# Designing a minibinder for an Aphidomorpha YEATS domain protein

The target is a YEATS domain-containing protein from Aphidomorpha, possibly just one domain of it.

Target sequence: MATNDLTRVKGTSIVKPIIYGNTAKYFGQKRHEDGHTHKWCVYVRPYVDEDIGTWVKKVHFKLHDSYESPTRVVQKPPFEVSETGWGEFELVIKIFFQDTSERPVTLYHVLKLYSNGQDSELSEKPVLSEFYEEIIFQDPSTYMKYVLNDTLSKNPPIVEQNLHYERIKKTTVEKMIKSRKRVQEHTVMYKERLKKLRDTINKFKDEICALQSQCSSSTLR

Starting binder: RRRRQEKIAKFVEDQIRLYRRRGELASHYPRISSYLEHAYEHGGITREDYERLMRLLRRLVAEEQR

Structure prediction before any mutation:
């Protein structure tokens, strides 16, 4: 019954960490029937060892419109969709909660099939593209607080595992920030080099035009 | 079926736009062009869409490489 729908637990913030993303693997050849080259799986998973179905009601995976029935609804764990394809596109993932008074969460994920953006180096090595997120329930209903905490209080706390993951996460984020900054610096440098080359080419073009005009004037005499 | 052909053509066009925005279209040219040829040979896209998308792909790759 919805006896708890009217009661909010003020001053309470409950955080539920999740992982979402996709895996993909090249078939080893292009499939003749449809030209597909990869199998892939997009998913939403709990970060900690828990039954995410106790607080997630369903997940909608919105695929590209070229897929049959592109809105895929998964109502029980595992919350995942497996398909085949050849091209990368943005998926929309919408997470609905058991307490319908909580707004659904929308995530955007670009399906990754190819490592490093290189098409000519098709590899049988699996591709992984996944991200950590935290869903924050602010001032949840008494019902939702119970459901969220019951999952966390089930056997046994994974505090050591969570601390290990947090250290890896922090290190990974730091490396990603440094890499992004370096890529940004290189992008600026290359844009400047391209501009200089373009200016040099234009100078040569201007010199060639001047020489051609000079030659044509002499010939006309 | 015409509607299916239109969805395939749109998917290819969306691929071209995605990689163009990321500055990676040239590196994906062989894969996109190979798929376009496959789809045309198997009746997955019309001749009109094949020619249009190939022209678009070649033009945008040339612009990216300049």
């Amino acid at each position: 019954m919805a006896t708890n729908d009217l009661t909010r637990v003020k001053g309470t913030s409950i955080v539920k960490p999740i992982i979402y993303g996709n895996t993909a693997k090249y078939f080893g050849q292009k499939r003749h029937e449809d030209g597909h080259t990869h199998k892939w799986c997009v998913y939403v998973r709990p970060y900690v060892d828990e039954d995410i179905g106790t607080w997630v009601k369903k997940v909608h995976f919105k695929l590209h419109d070229s897929y049959e029935s592109p809105t895929r609804v998964v109502q029980k764990p595992p919350f995942e969709v497996s398909e085949t394809g050849w091209g990368e596109f943005e998926l929309v993932i919408k997470i609905f909660f058991q307490d319908t008074s909580e707004r659904p969460v929308t995530l955007y994920h670009v399906l990754k099939l190819y490592s490093n953006g290189q098409d000519s180096e098709l590899s049988e090595k699996p591709v992984l593209s996944e991200f950590y997120e935290e869903i924050i329930f602010q001032d949840p209903s008494t019902y939702m607080k119970y459901v969220l905490n019951d999952t966390l209080s089930k056997n046994p706390p994974i505090v050591e595992q969570n601390l290990h993951y947090e250290r890896i996460k922090k290190t990974t984020v730091e490396k990603m920030i440094k890499s992004r900054k370096r890529v940004q610096e290189h992008t600026v440098m290359y844009k400047e080099r391209l501009k200089k080359l373009r200016d040099t080419i234009n100078k040569f073009k201007d010199e060639i035009c001047a020489l051609q005009s000079q030659c044509s004037s002499s010939t006309l005499r | 079926r015409r509607r299916r052909q239109e969805k395939i053509a749109k998917f290819v066009e969306d691929q071209i736009r995605l990689y163009r925005r990321r500055g990676e279209l040239a590196s994906h040219y062989p894969r996109i062009s190979s798929y376009l040829e496959h789809a045309y040979e198997h009746g997955g896209i019309t001749r009109e869409d094949y020619e249009r998308l190939m022209r678009l792909l070649r033009r945008l790759v040339a612009e990216e490489q300049r």

All structures and binding effects here are computed rather than measured, and may be mistaken.

Design 1. The binder substitutions L18D and R31E give a large predicted loss against the starting baseline. In that baseline, L18 in helix 1 rests against target E88, while R31 in helix 2 lies on target Y114 and hydrogen-bonds to it. The variant cannot be placed reliably, so its contacts are unknown. An aspartate near E88 could be repelled, and glutamate reverses the charge beside Y114.

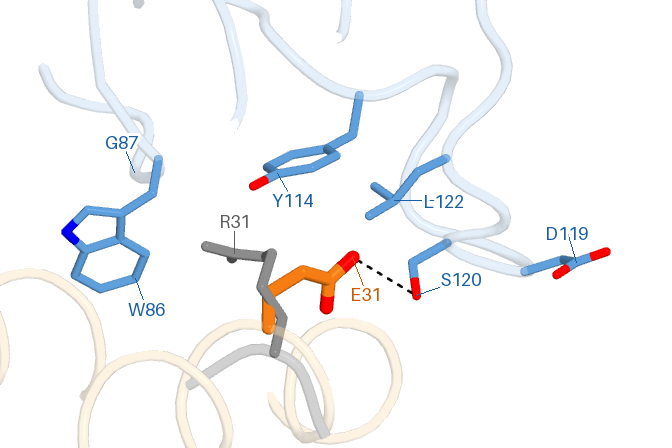
Binder R31E near target W86 and Y114, with the old side chain gray, the new one orange and target residues blue. Here and below, any dashes link polar atoms that lie close in one sampled model; the discussion ignores those that don't recur across predictions.

Design 2. With L18I, R31Q and I32L, the binder ranks far lower. The substitutions alter its contacts with target E88 and Y114, along with I32, which only grazes target W86. Again no trustworthy pose emerges. No acid is added this time, so shape or the missing arginine may matter.

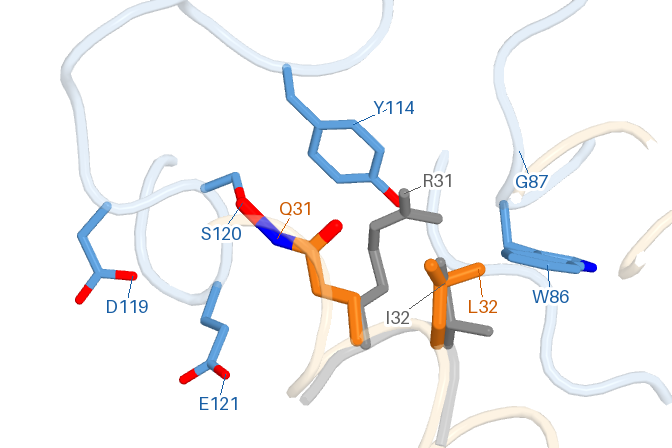
Binder R31Q and I32L near target W86, G87 and Y114.

Design 3. Y35F and H38N, both in helix 2, are computed to be unfavorable. Binder F35 still leans on target W86, as the tyrosine did. The smaller N38, however, gives up histidine's hydrogen bond to the target H32 backbone and its packing against target D34 and G35. Binder S34 also loses its bond to target K30. Letting go of this loop is the likelier cost.

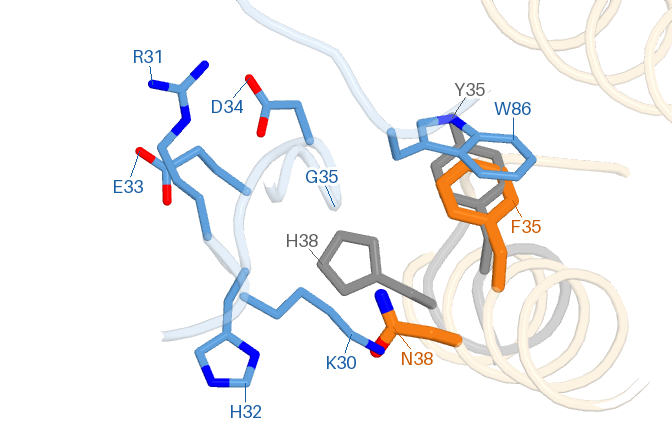
Binder H38N and Y35F with target W86 and the K30–G35 loop.

Design 4. Pairing F11L with L18Q brings a large predicted loss. Binder F11, in helix 1, fits among target H64, S66, W86, G87 and F89, whereas leucine reaches only H64 and W86. Q18 gains a hydrogen bond to the target E88 backbone, and binder H28 now meets target Y114. These additions apparently cannot make up for the ring and the nonpolar side chain they accompany in leaving.

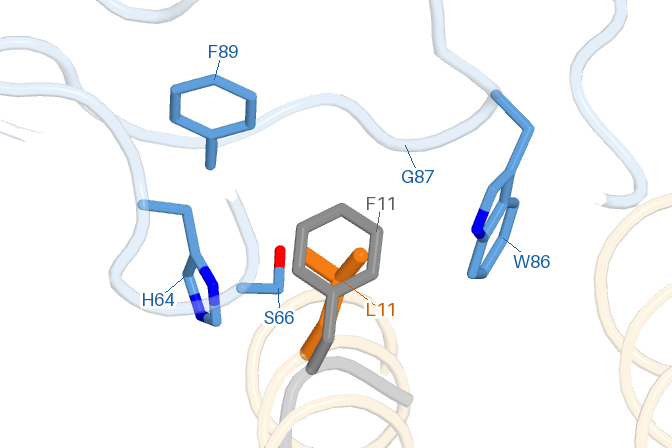
Binder F11L among target H64, S66, W86, G87 and F89.

Design 5. The combination of K7G, Y19F and R22K ranks lower. Binder G7 scarcely reaches target S66, where lysine packed, and glycine tends to weaken helices. F19 stays against target E88 but lacks the hydroxyl that bonded to it. K22 brushes target E88 and V110, no longer crowding target K112 as the like-charged arginine did. Elsewhere, binder F11 leaves target S66, H38 leaves target D34, and R31 loses its hydrogen bond, so the cost may be widely spread.

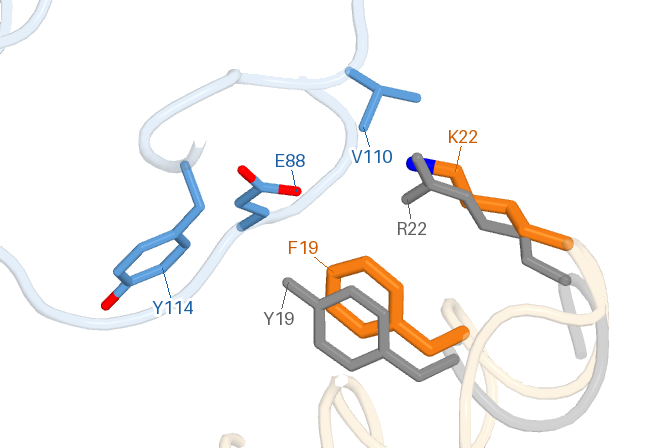
Binder Y19F and R22K near target E88, V110 and Y114.

Design 6. Y19W with R31A is a predicted loss. Binder W19 keeps both the hydrogen bond and the packing with target E88, and extends to target Y114. A31 is too short to do more than graze Y114 and target W86. Removing the long arginine seems the more plausible cause.

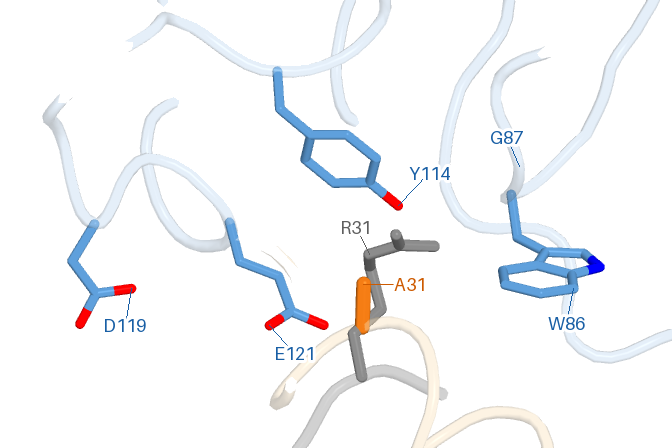
Binder R31A near target W86, G87 and Y114.

Design 7. S34D and H38F yield a predicted gain and become the new baseline. Binder D34 turns serine's hydrogen bond with target K30 into a salt bridge. F38 forfeits the bond to the target H32 backbone but packs against target K30 as well as D34 and G35. Charge pairing and a nonpolar ring against the lysine's carbon chain may both help. Binder R31 loses its hydrogen bond to target Y114 but still lies against it.

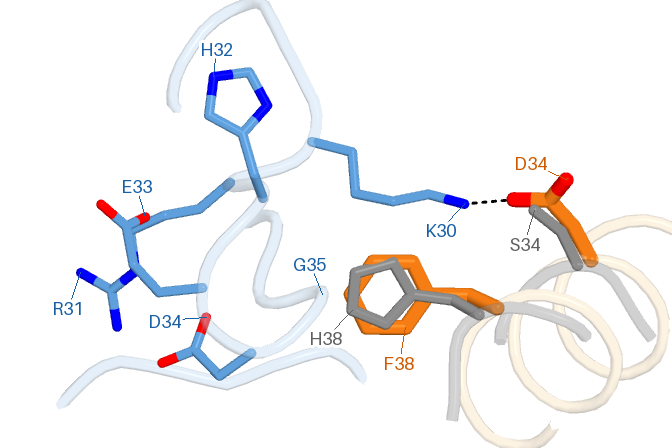
Binder H38F and S34D beside the target's K30–G35 loop.

Design 8. Y19W and A26V leave the ranking about level, so the baseline stays. Binder W19 bonds to target E88 and spreads onto target W86 and Y114, while position 26 has no lasting target contact with either side chain. The extra packing brings no evident benefit. This tolerance of tryptophan also points toward R31A as the cost in design 6.

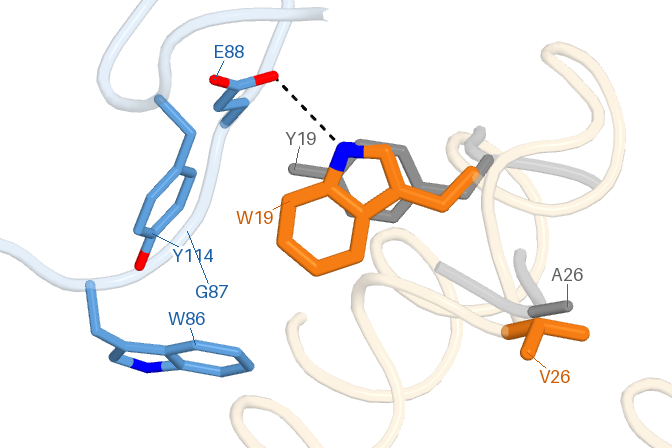
Binder Y19W and A26V with target W86, G87, E88 and Y114.

Design 9. Combining Y19W with P30F is computed to be roughly neutral. This time binder W19 rests on target E88 without a hydrogen bond, and F30, like the proline before it, makes no persistent contact. The bond to E88 may be dispensable when a large ring remains.

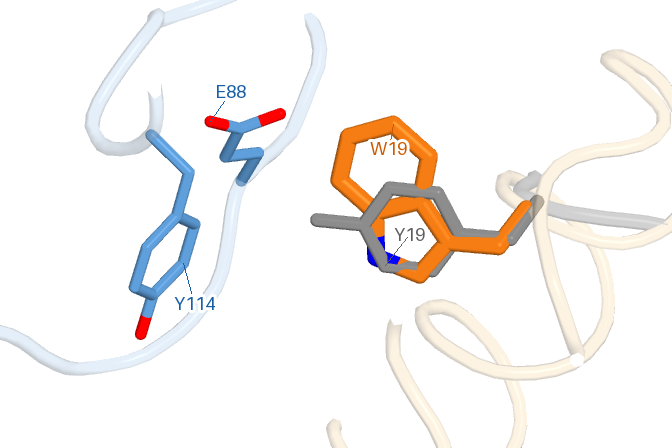
Binder Y19W near target E88 and Y114.

Design 10. F11K together with D34Q ranks far lower. Binder K11 touches target H64, S66 and W86 but misses G87 and F89, and it brings a charge into an aromatic site. Neutral Q34 loses the salt bridge to target K30 and finds no other partner. Both helices give something up, and the two costs cannot be separated.

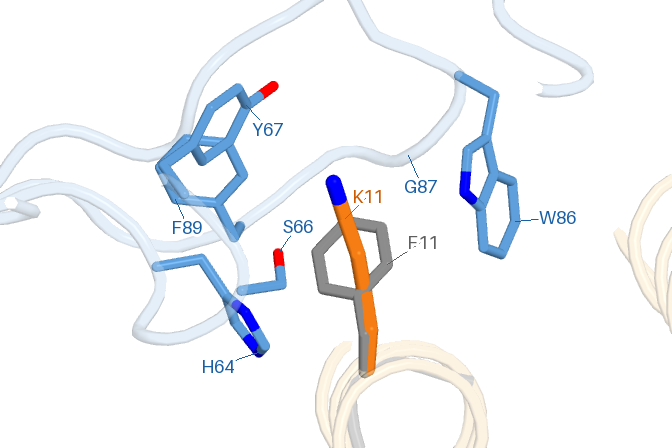
Binder F11K among target H64, S66, W86, G87 and F89.

Design 11. F11Y and Q15E produce a predicted loss. Binder Y11 retains phenylalanine's contacts and adds a hydrogen bond to the target G87 backbone, while binder L18 reaches target V110. E15 keeps glutamine's bond to the target E88 backbone but comes away from W86. An acid near E88, or a hydroxyl that must shed water to fit, could outweigh the added contacts.

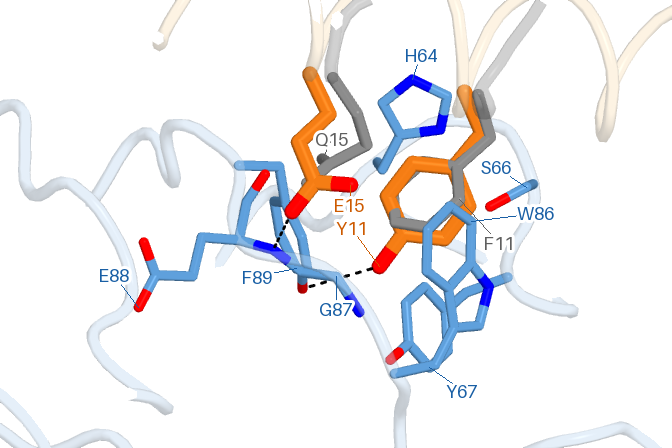
Binder F11Y and Q15E near target H64, W86, G87, E88 and F89.

Design 12. The pair F11L and F38Y is computed to be unfavorable. Binder L11 again fails to reach target G87 and F89. Y38 preserves the packing on target K30, D34 and G35 and adds backbone hydrogen bonds to H32, D34 and G35. Since position 38 loses no contacts, suspicion falls on the leucine, which also appears in design 4.

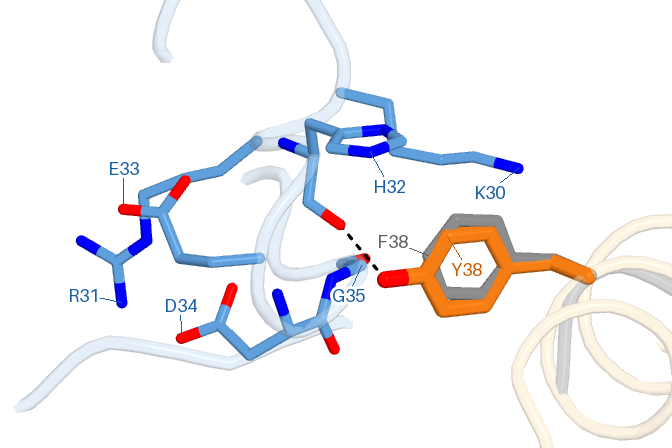
Binder F38Y at the target's K30–G35 loop, with the old binder overlaid on the new pose.

Design 13. A large predicted loss follows R31P and F38H. Binder P31 still touches target Y114, and H38 lies against target K30, H32 and G35, bonding to the H32 and G35 backbones. The contacts alone do not explain so large a drop. Proline may distort helix 2, and histidine undoes part of design 7.

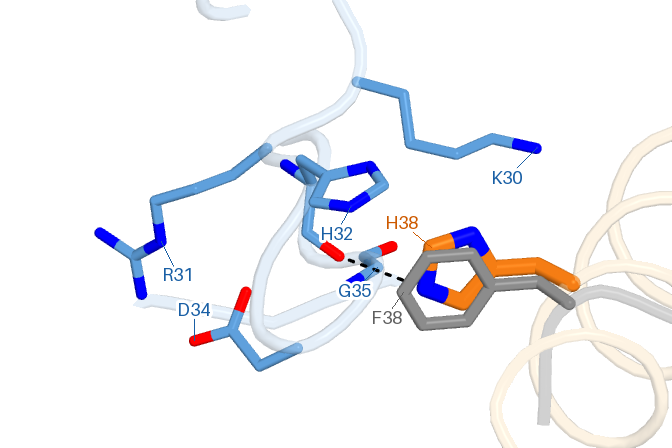
Binder F38H beside target K30, H32, D34 and G35.

Design 14. D14S, L18V and R31K together rank far lower. In the baseline, binder D14 hydrogen-bonds to target H64, L18 rests on target E88 and R31 on target Y114. No dependable pose shows what becomes of these contacts. The shorter serine and valine may fail to reach their partners, and keeping a positive charge at position 31 does not rescue the combination.

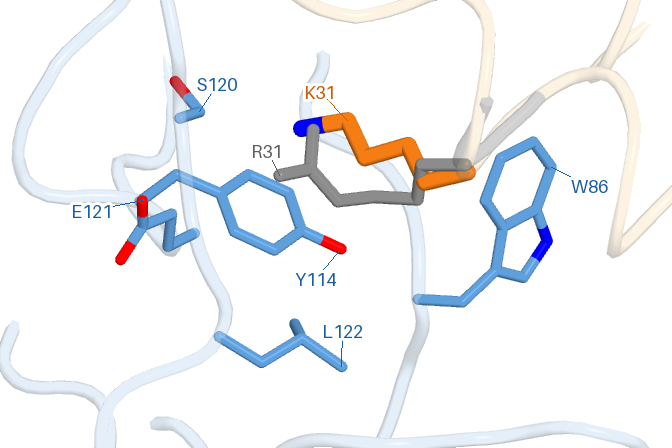
Binder R31K near target W86 and Y114, with the variant overlaid on the earlier design's pose.

Design 15. H42R and G44L are computed to be favorable, and both join the baseline. Binder H42, in helix 2, only skims target H32, whereas the longer arginine hydrogen-bonds to that residue's backbone. Loop position 44 has no stable target contact before or after. The new bond is the visible explanation, though leucine could act through the binder's own fold.

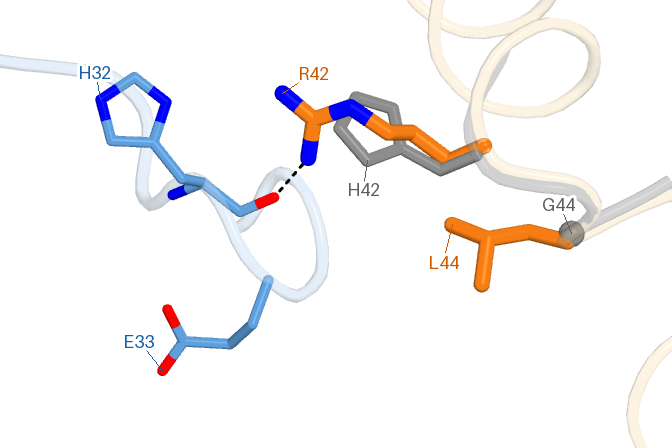
Binder H42R and G44L with target H32 and E33.

Design 16. On this baseline, Y19W and P30F make no appreciable predicted difference and are not kept. Binder W19 trades tyrosine's hydrogen bond to target E88 for packing on target V110, while staying against E88. Binder L18 picks up target F89, and F30 remains without a partner. As in design 9, the exchange appears to be an even one.

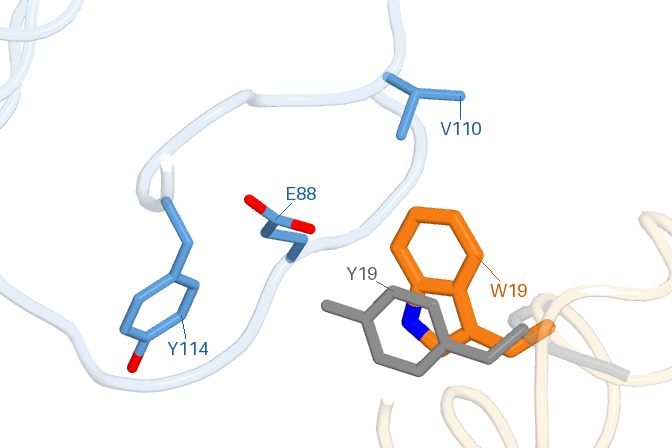
Binder Y19W near target E88, V110 and Y114.

Design 17. With F11I and D14N comes a large predicted loss. The substitutions remove the binder ring that sits among target H64, W86 and F89 and neutralize the aspartate that bonds to H64. The resulting pose is too uncertain to read. Branched isoleucine may fit the flat ring's site poorly, and asparagine may be a weaker partner for histidine.

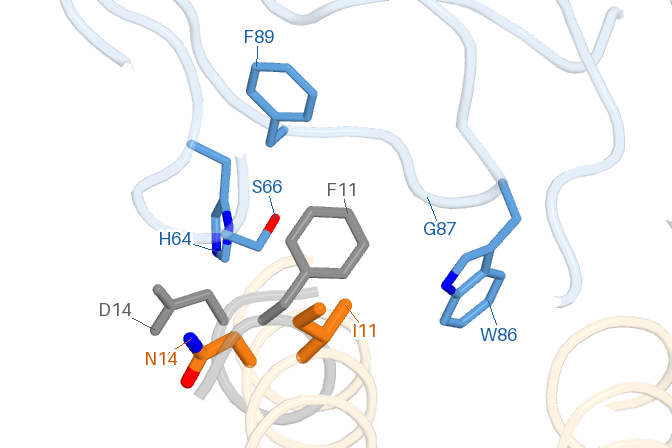
Binder F11I and D14N near target H64, S66, W86, G87 and F89.

Design 18. Q15V, P30F and Q65L rank higher and are carried forward. Binder V15 gives up the hydrogen bond to the target E88 backbone but keeps the packing on W86 and G87. Binder D14 now also packs against target H64, and L18 against target F89. F30 has no steady partner, and L65 in helix 3 just grazes target K191. Because P30F accompanied neutral results earlier, a compact nonpolar residue against W86 is an appealing explanation, though valine is never tested alone.

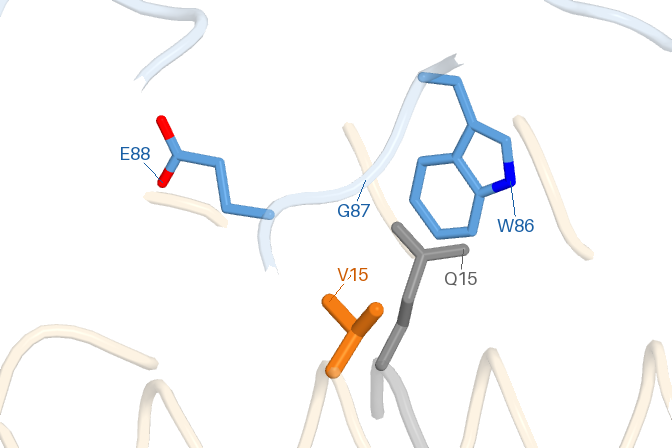
Binder Q15V beside target W86, G87 and E88.

Design 18 is the best overall, with a confidently modelled interface and a large predicted gain over the start. It carries Q15V, P30F, S34D, H38F, H42R, G44L and Q65L.

Final binder: RRRRQEKIAKFVEDVIRLYRRRGELASHYFRISDYLEFAYERGLITREDYERLMRLLRRLVAEELR

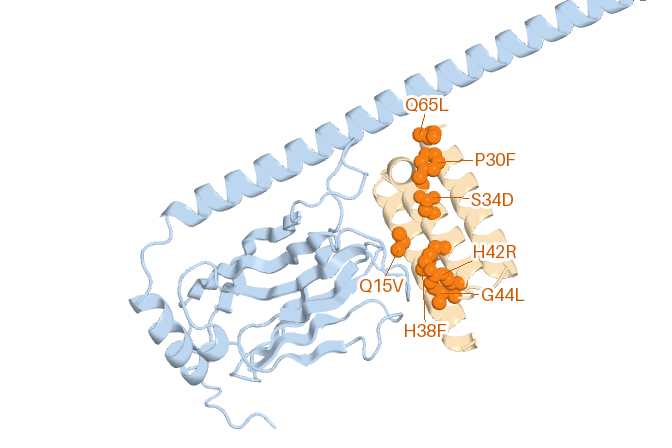
The final complex, with the target pale blue, the binder pale orange and side chains that differ from the start as orange spheres.

The predictions favor a binder that covers the surface around target W86 with aromatic and nonpolar side chains. On helix 1, phenylalanine at position 11 fits among target H64, S66, W86, G87 and F89, and every design replacing it ranks lower. Binder V12, V15 and Y35 also pack on W86. The best design keeps binder K7 against target S66, D14 bonded to target H64, L18 against target F89, and Y19 at target E88, where tryptophan seems equally acceptable.

On helix 2, the predictions favor arginine at position 31 against target Y114, phenylalanine at 38 against the target's K30–G35 loop, and arginine at 42 reaching the target H32 backbone. Aspartate at binder position 34 arrives with a predicted gain, although its salt bridge to target K30 is not among the final contacts.

The predictions argue against acids at binder positions 15 and 18 near target E88, proline or a short side chain at 31, and trading ring packing for extra hydrogen bonds. Because the substitutions always come in groups, each of these preferences remains an inference.